Engineer: The target is antibiotic biosynthesis monooxygenase from Streptomyces: MTPNQDTTLSAVAFARARRGRAAELGDLLVRLAERSRTEEGCLECRVHRDLADPDLFVCYERWASEEAVARHLAQPHVKQFMDRRMEYLQRDLDVHRLGPAGPATEPEAPGAPARPAPPPARSQT

The starting minibinder is: MTPEEIAERIEEIAEDLERRPGSTAPSRVMLRIAVRVLRRGLRAGEADSPEFRRQAEALIDRYERSR

Folding the sequences together gives this model.
């Protein structure tokens, strides 16, 4: 399915680990993102670690449609994470939907080499 | 839950989310998206499908845990 820009959704989520739980939270978020990238309609799902604050992770997501998000929220792997998230989080996730701030001034095109295609999910379901 | 109970619960959740749009816990952002999709499914006659039921039950559970 070719994504339609009018139906795509972007979101960023801030996840702050409890003291001493950052490594575990990071592993959980990375595994969640890996599984999410195999879902129909997931266009991007990336986990970033703040370079100054080792307890802070920032997750960027892009979905082809609201329907893709609704299916995602219903997945068992999402439920498993959401059920236990407060064991690892200092406070609940801070989620923001994103849209363009206005007509784009010609942004610097990403002239960096294209990211490699993500590998297919191989072992975890 | 019966399809009728699910539909009623979806509408109740939608009303609650509309009452407090500016005070959302972060998880409520995602709940609003899911509720819109489920309401569209109800209007499209999809309430009996297994996928609709799975999504609806997941929404309801997540909403109850976020209260």
């Amino acid at each position: 399915m070719t994504p339609n820009q009018d139906t795509t959704l972007s979101a960023v989520a801030f996840a702050r680990a409890r003291r001493g739980r950052a490594a575990e939270l990071g592993d959980l978020l990375v595994r969640l993102a890996e599984r999410s990238r195999t879902e129909e309609g997931c266009l991007e799902c990336r986990v970033h670690r703040d370079l100054a604050d080792p307890d802070l992770f920032v997750c960027y997501e892009r979905w082809a449609s609201e329907e893709a998000v609704a299916r995602h929220l219903a997945q068992p792997h999402v439920k498993q994470f959401m059920d236990r998230r407060m064991e690892y989080l200092q406070r609940d996730l801070d989620v923001h939907r994103l849209g363009p701030a206005g007509p784009a001034t010609e942004p610097e095109a990403p002239g960096a080499p294209a990211r490699p295609a993500p590998p297919p999910a191989r072992s975890q379901t | 839950m019966t399809p009728e109970e699910i539909a009623e619960r979806i509408e109740e959740i939608a009303e609650d989310l509309e009452r407090r749009p500016g005070s959302t816990a972060p998880s409520r952002v995602m709940l609003r998206i899911a509720v819109r999709v489920l309401r569209r499914g109800l209007r499209a006659g999809e309430a009996d499908s297994p996928e609709f039921r799975r999504q609806a039950e997941a929404l309801i559970d997540r909403y109850e845990r976020s209260r």

Analyst: All structures and effects of sequence changes here are computed, not measured.

Engineer: What does the double swap V29→I/I33→M do in the binder's second helix?

Analyst: Predicted affinity decreases sharply. V29 rested on target V95 and R97, and I33 against L9, E66, V69 and R97. The variant cannot be placed reliably on the target. The patch may be sensitive to shape, since both replacements are still hydrophobic, but either could be responsible.

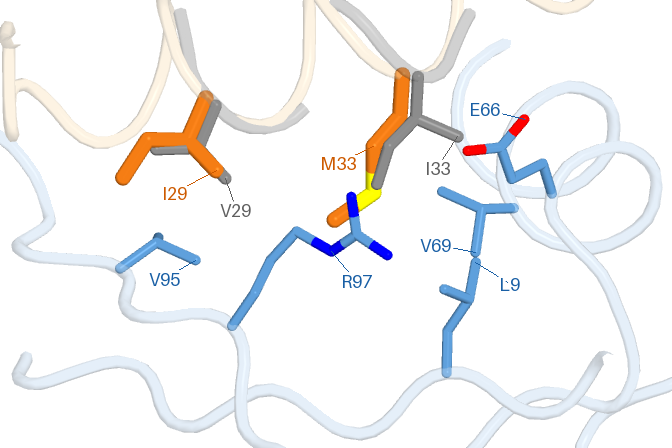
V29→I/I33→M near target L9, V69, V95 and R97, with old side chains gray, new ones orange and target residues blue. Throughout, dashed lines are the polar contacts of just the one model drawn; a bond that most other predictions lack is treated as absent in the text.

Engineer: And V37→F/R40→E, further along that helix?

Analyst: It is a far poorer predicted binder, with no dependable docking. V37 sat against target E66, E67 and A70, while R40 formed salt bridges with both glutamates. A bulky ring could crowd the site, and an added negative charge could be repelled by it.

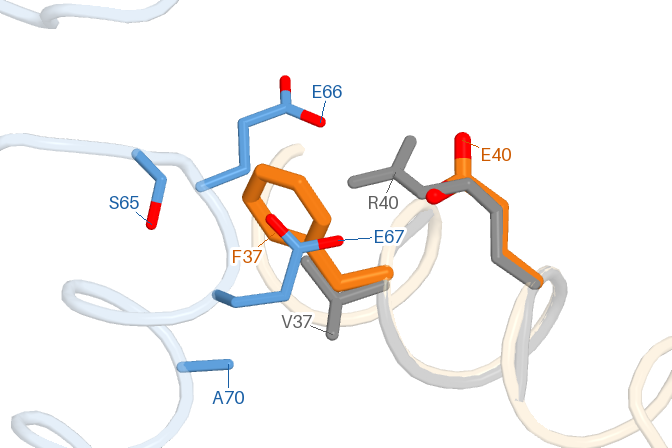
V37→F/R40→E overlaid on the earlier pose, near target E66, E67 and A70.

Engineer: What about M30→R, also in helix 2?

Analyst: The calculation strongly disfavors it. M30 lay against target L73 and V95, and with arginine the binding position becomes uncertain. Burying a charge among these greasy side chains is probably costly.

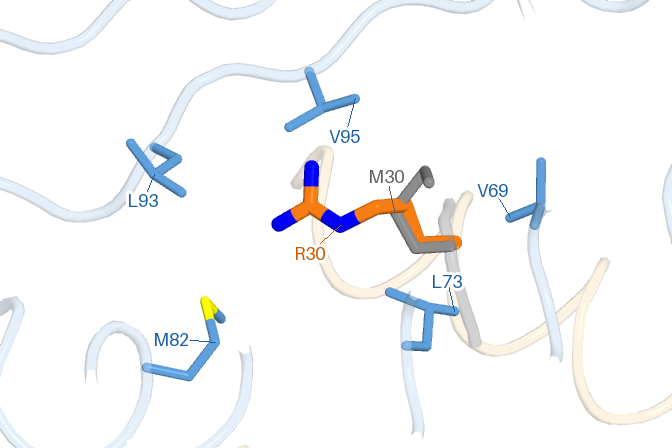
M30→R overlaid on the earlier pose, near target L73, M82 and V95.

Engineer: How does I33→R/R54→L fare?

Analyst: It is expected to reduce affinity greatly, and no convincing complex emerges. Arginine at 33 would bring a charge toward target L9, V69 and the positive R97. In helix 3, leucine cannot make R54's hydrogen bond to the target's A74 backbone. I suspect the first swap, but neither is isolated.

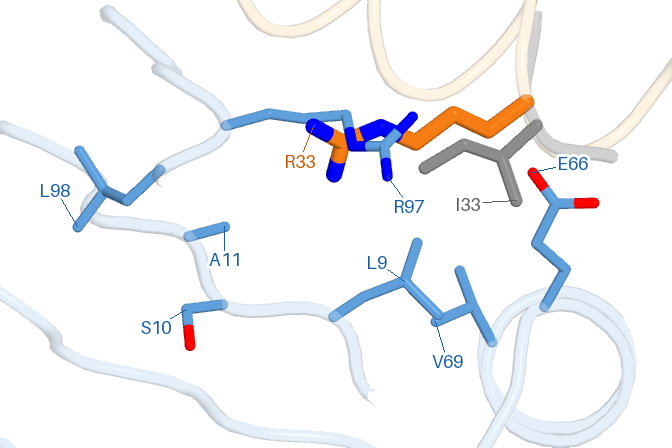
I33→R overlaid on the earlier pose, near target L9, E66, V69 and R97.

Engineer: What happens with R36→L in helix 2?

Analyst: Binding is predicted to be severely impaired, and the docking is again unreliable. R36 paired with target E66 while sitting near the like-charged R97. Leucine removes both interactions, which suggests the salt bridge outweighs the repulsion.

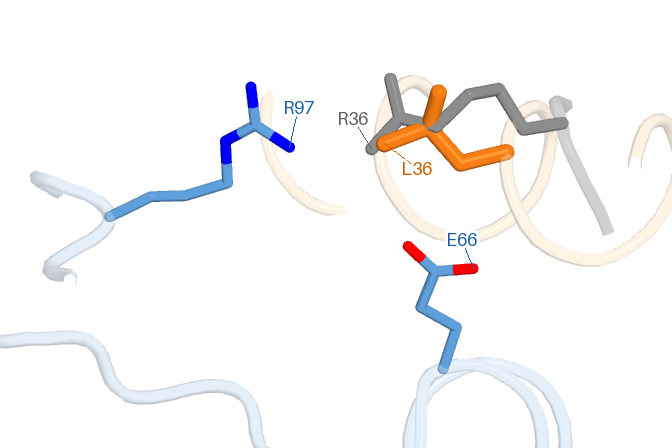
R36→L near target E66 and R97.

Engineer: And R62→F in helix 3?

Analyst: Predicted affinity increases greatly, making this the current lead. R62 touched target L73 and hydrogen-bonded to its backbone. Phenylalanine gives up that bond but covers both L73 and M82, a nonpolar surface that plausibly suits a ring. Binder A34 and L59 also gain contacts, while R54 loses its bond to target A74.

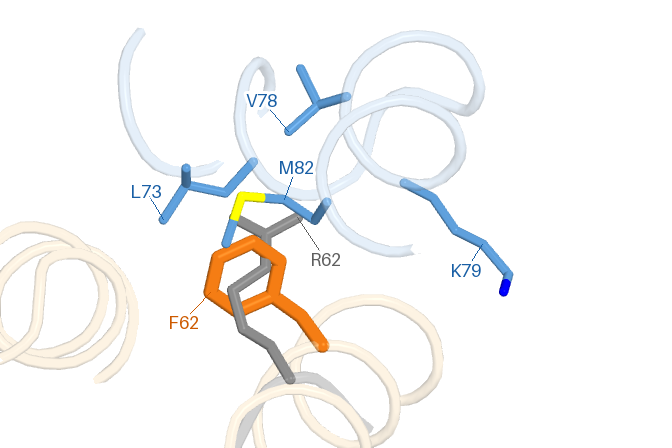
R62→F near target L73, V78, K79 and M82.

Engineer: From there, what about A34→G/L59→A, in helices 2 and 3?

Analyst: That is a poorer predicted binder, so the current lead stands. A34 met target A70, whereas glycine only grazes A70 and L73. Shortening L59 loses its contacts with target L73 and A74. Less nonpolar packing is a likely cause, and glycine may also loosen the helix.

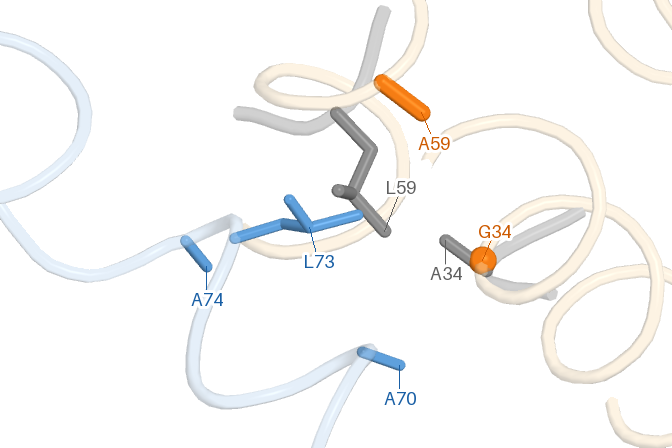
A34→G/L59→A near target A70, L73 and A74.

Engineer: What does A34→L/F62→Y give?

Analyst: The calculation favors it, and both swaps enter the current lead. L34 reaches target L73 as well as A70. Y62 keeps the ring against L73 and M82 and restores a hydrogen bond to the L73 backbone. Either could supply the gain. Binder M30 now touches target M82 instead of V95, and binder E51 meets target R71.

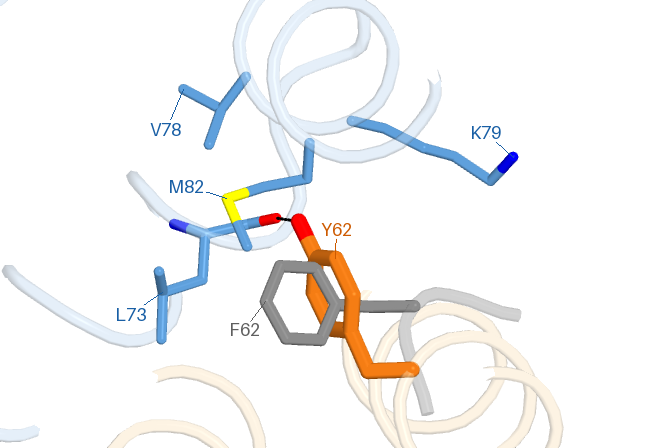
F62→Y near target L73, V78, K79 and M82.

Engineer: How about T24→D in the loop before helix 2, with Q55→E in helix 3?

Analyst: Predicted affinity is essentially unchanged, and neither is kept. T24 hydrogen-bonded to target D94 and the V95 backbone and touched H96, all of which aspartate loses. E55 keeps Q55's contact with target A70, adds A74 and bonds to the R71 backbone. Binder E51 also gains a salt bridge to R71, so gains and losses may cancel.

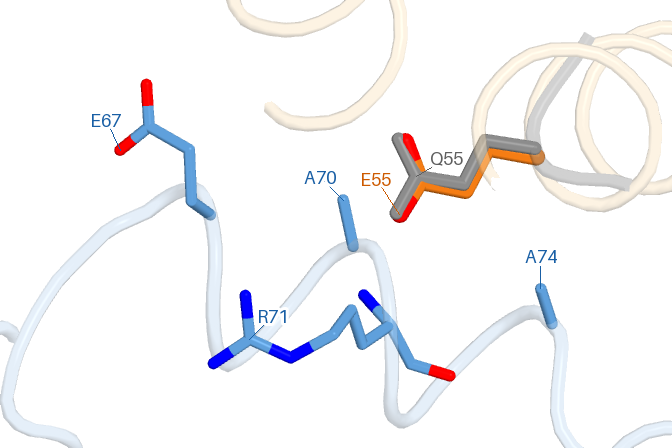
Q55→E near target A70, R71 and A74.

Engineer: And R40→N/Y62→D?

Analyst: The pair is expected to reduce affinity substantially. N40 only brushes target E67, losing the salt bridges to E66 and E67. D62 finds a salt bridge with target R85 but abandons L73 and M82. One new charge pair apparently cannot repay the combined losses.

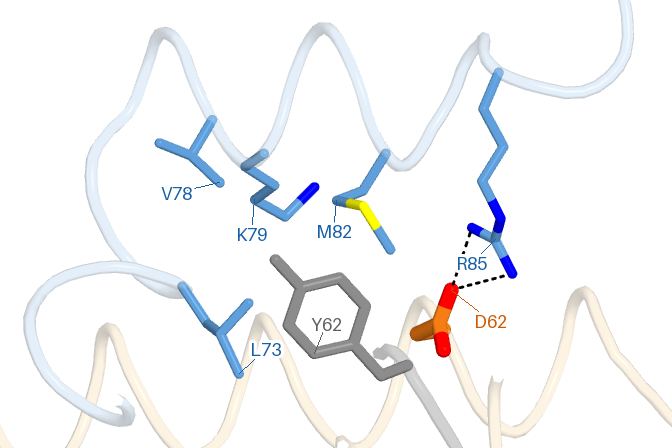
Y62→D near target L73, M82 and R85.

Engineer: What follows from V37→S/D61→P?

Analyst: A much poorer predicted binder, with no trustworthy placement. Serine removes the nonpolar bulk that V37 set against target E66, E67 and A70. Replacing D61 removes a like charge near target D83, but proline may distort helix 3. Their shares cannot be separated.

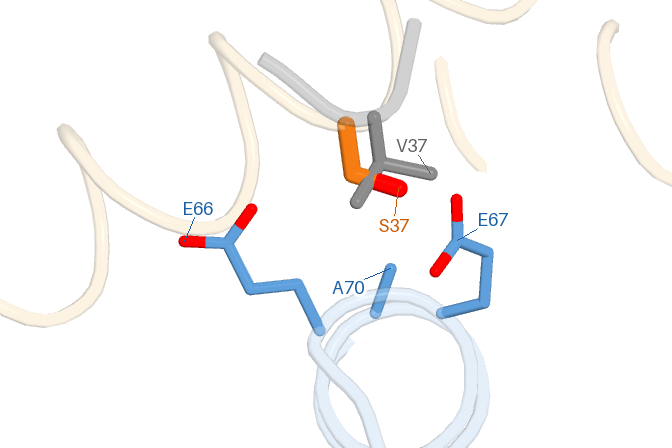
V37→S overlaid on the earlier pose, near target E66, E67 and A70.

Engineer: What about R65→Y, near the end of helix 3?

Analyst: The calculation is indifferent, so R65 stays. Tyrosine still lies against target D83 but loses arginine's salt bridge to it. That charge pair seems dispensable, at least with a ring in its place.

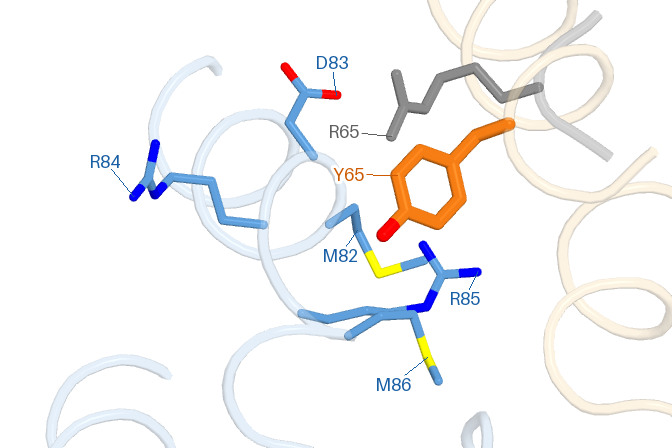
R65→Y near target M82, D83 and R85.

Engineer: And M30→F/L31→A in helix 2?

Analyst: This is predicted to improve binding and becomes the current lead. F30 touches target L73 and M82, just as methionine did, and position 31 has no lasting target contact before or after. A rigid ring may fit more snugly, but the contacts don't explain the gain or show which swap earns it.

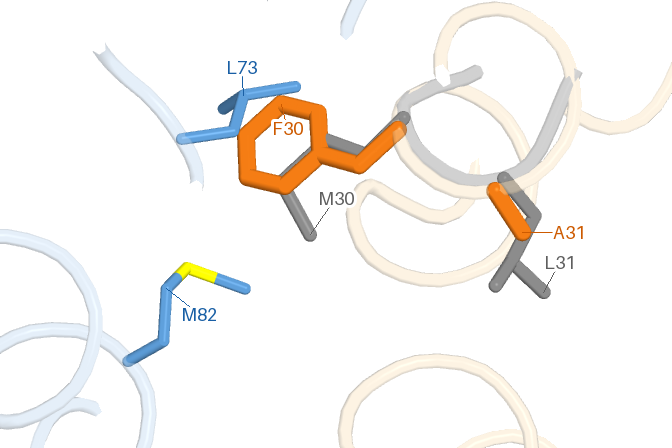
M30→F/L31→A near target L73 and M82.

Engineer: What does A25→K do in the loop?

Analyst: Predicted affinity holds about level, and the swap is dropped. Both side chains merely skim target L93, so the added charge probably has little to act on.

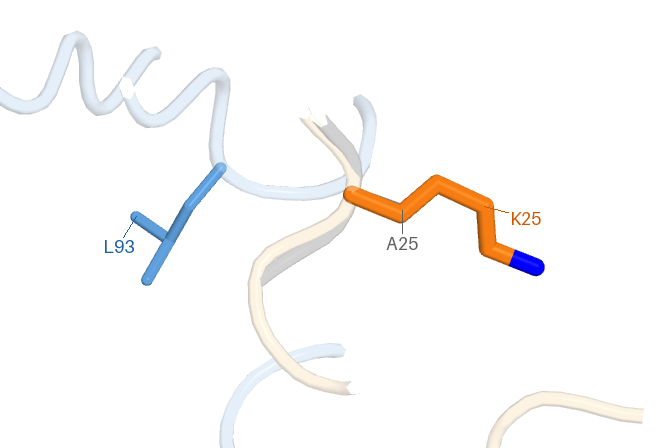
A25→K near target L93.

Engineer: How about E51→Y in helix 3?

Analyst: It is strongly disfavored by the calculation. E51 lay against target R71, while tyrosine finds no consistent partner, and binder T24 loses its packing on target V95. Glutamate's charge may suit the arginine, though these small contact changes hardly account for so large a drop.

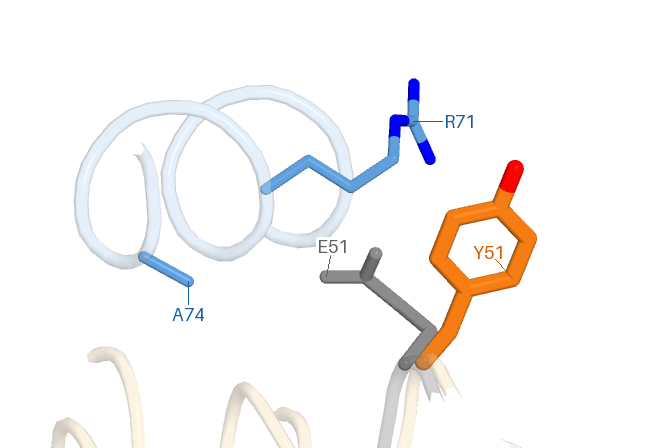
E51→Y near target R71 and A74.

Engineer: And E57→I, in the same helix?

Analyst: Predicted binding hardly moves, so it is not adopted. E57 scarcely reached target K79 and isoleucine makes no regular contact, suggesting a peripheral position.

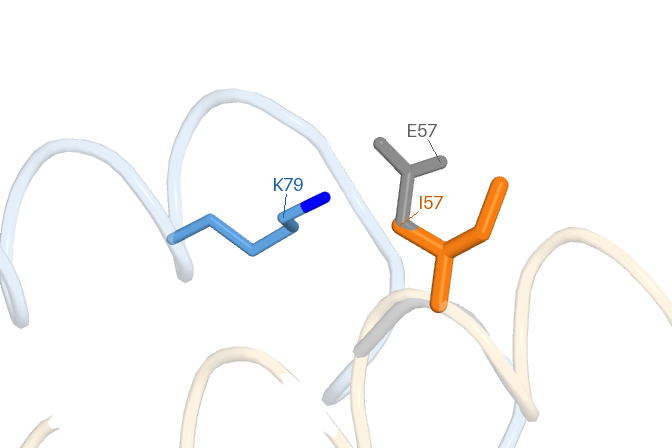
E57→I near target K79.

Engineer: Which design comes out best overall?

Analyst: The one carrying M30→F/L31→A/A34→L/R62→Y. It is a far better predicted binder than the start, with a confidently modelled interface: MTPEEIAERIEEIAEDLERRPGSTAPSRVFARILVRVLRRGLRAGEADSPEFRRQAEALIDYYERSR

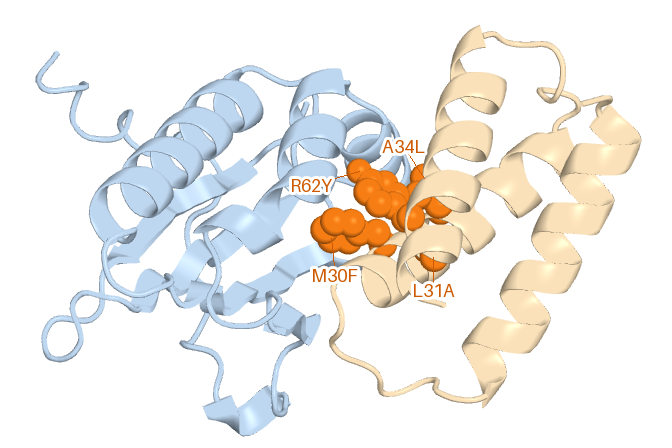
The final complex, with the target pale blue, the binder pale orange and side chains that differ from the start as orange spheres.

Engineer: So what does this target want from a binder?

Analyst: The predictions favor nonpolar coverage of target A70, L73 and M82, provided here by binder F30, L34 and Y62. An aromatic ring at 62 has the clearest support, since phenylalanine alone gave a large predicted gain. They also favor keeping the branched V29, I33 and V37, although these were only changed in pairs. Around that core, they favor arginines at binder 36 and 40 facing target E66 and E67, and glutamate at 51 beside target R71. Binder positions 25, 57 and 65 look more tolerant.

The predictions argue against a charge at binder 30 and nonpolar replacement of R36. Less certainly, because the swaps were paired, they warn against a charge at 33, an acid at 40 or 62, shrinking residues 34, 37 or 59, and proline within helix 3.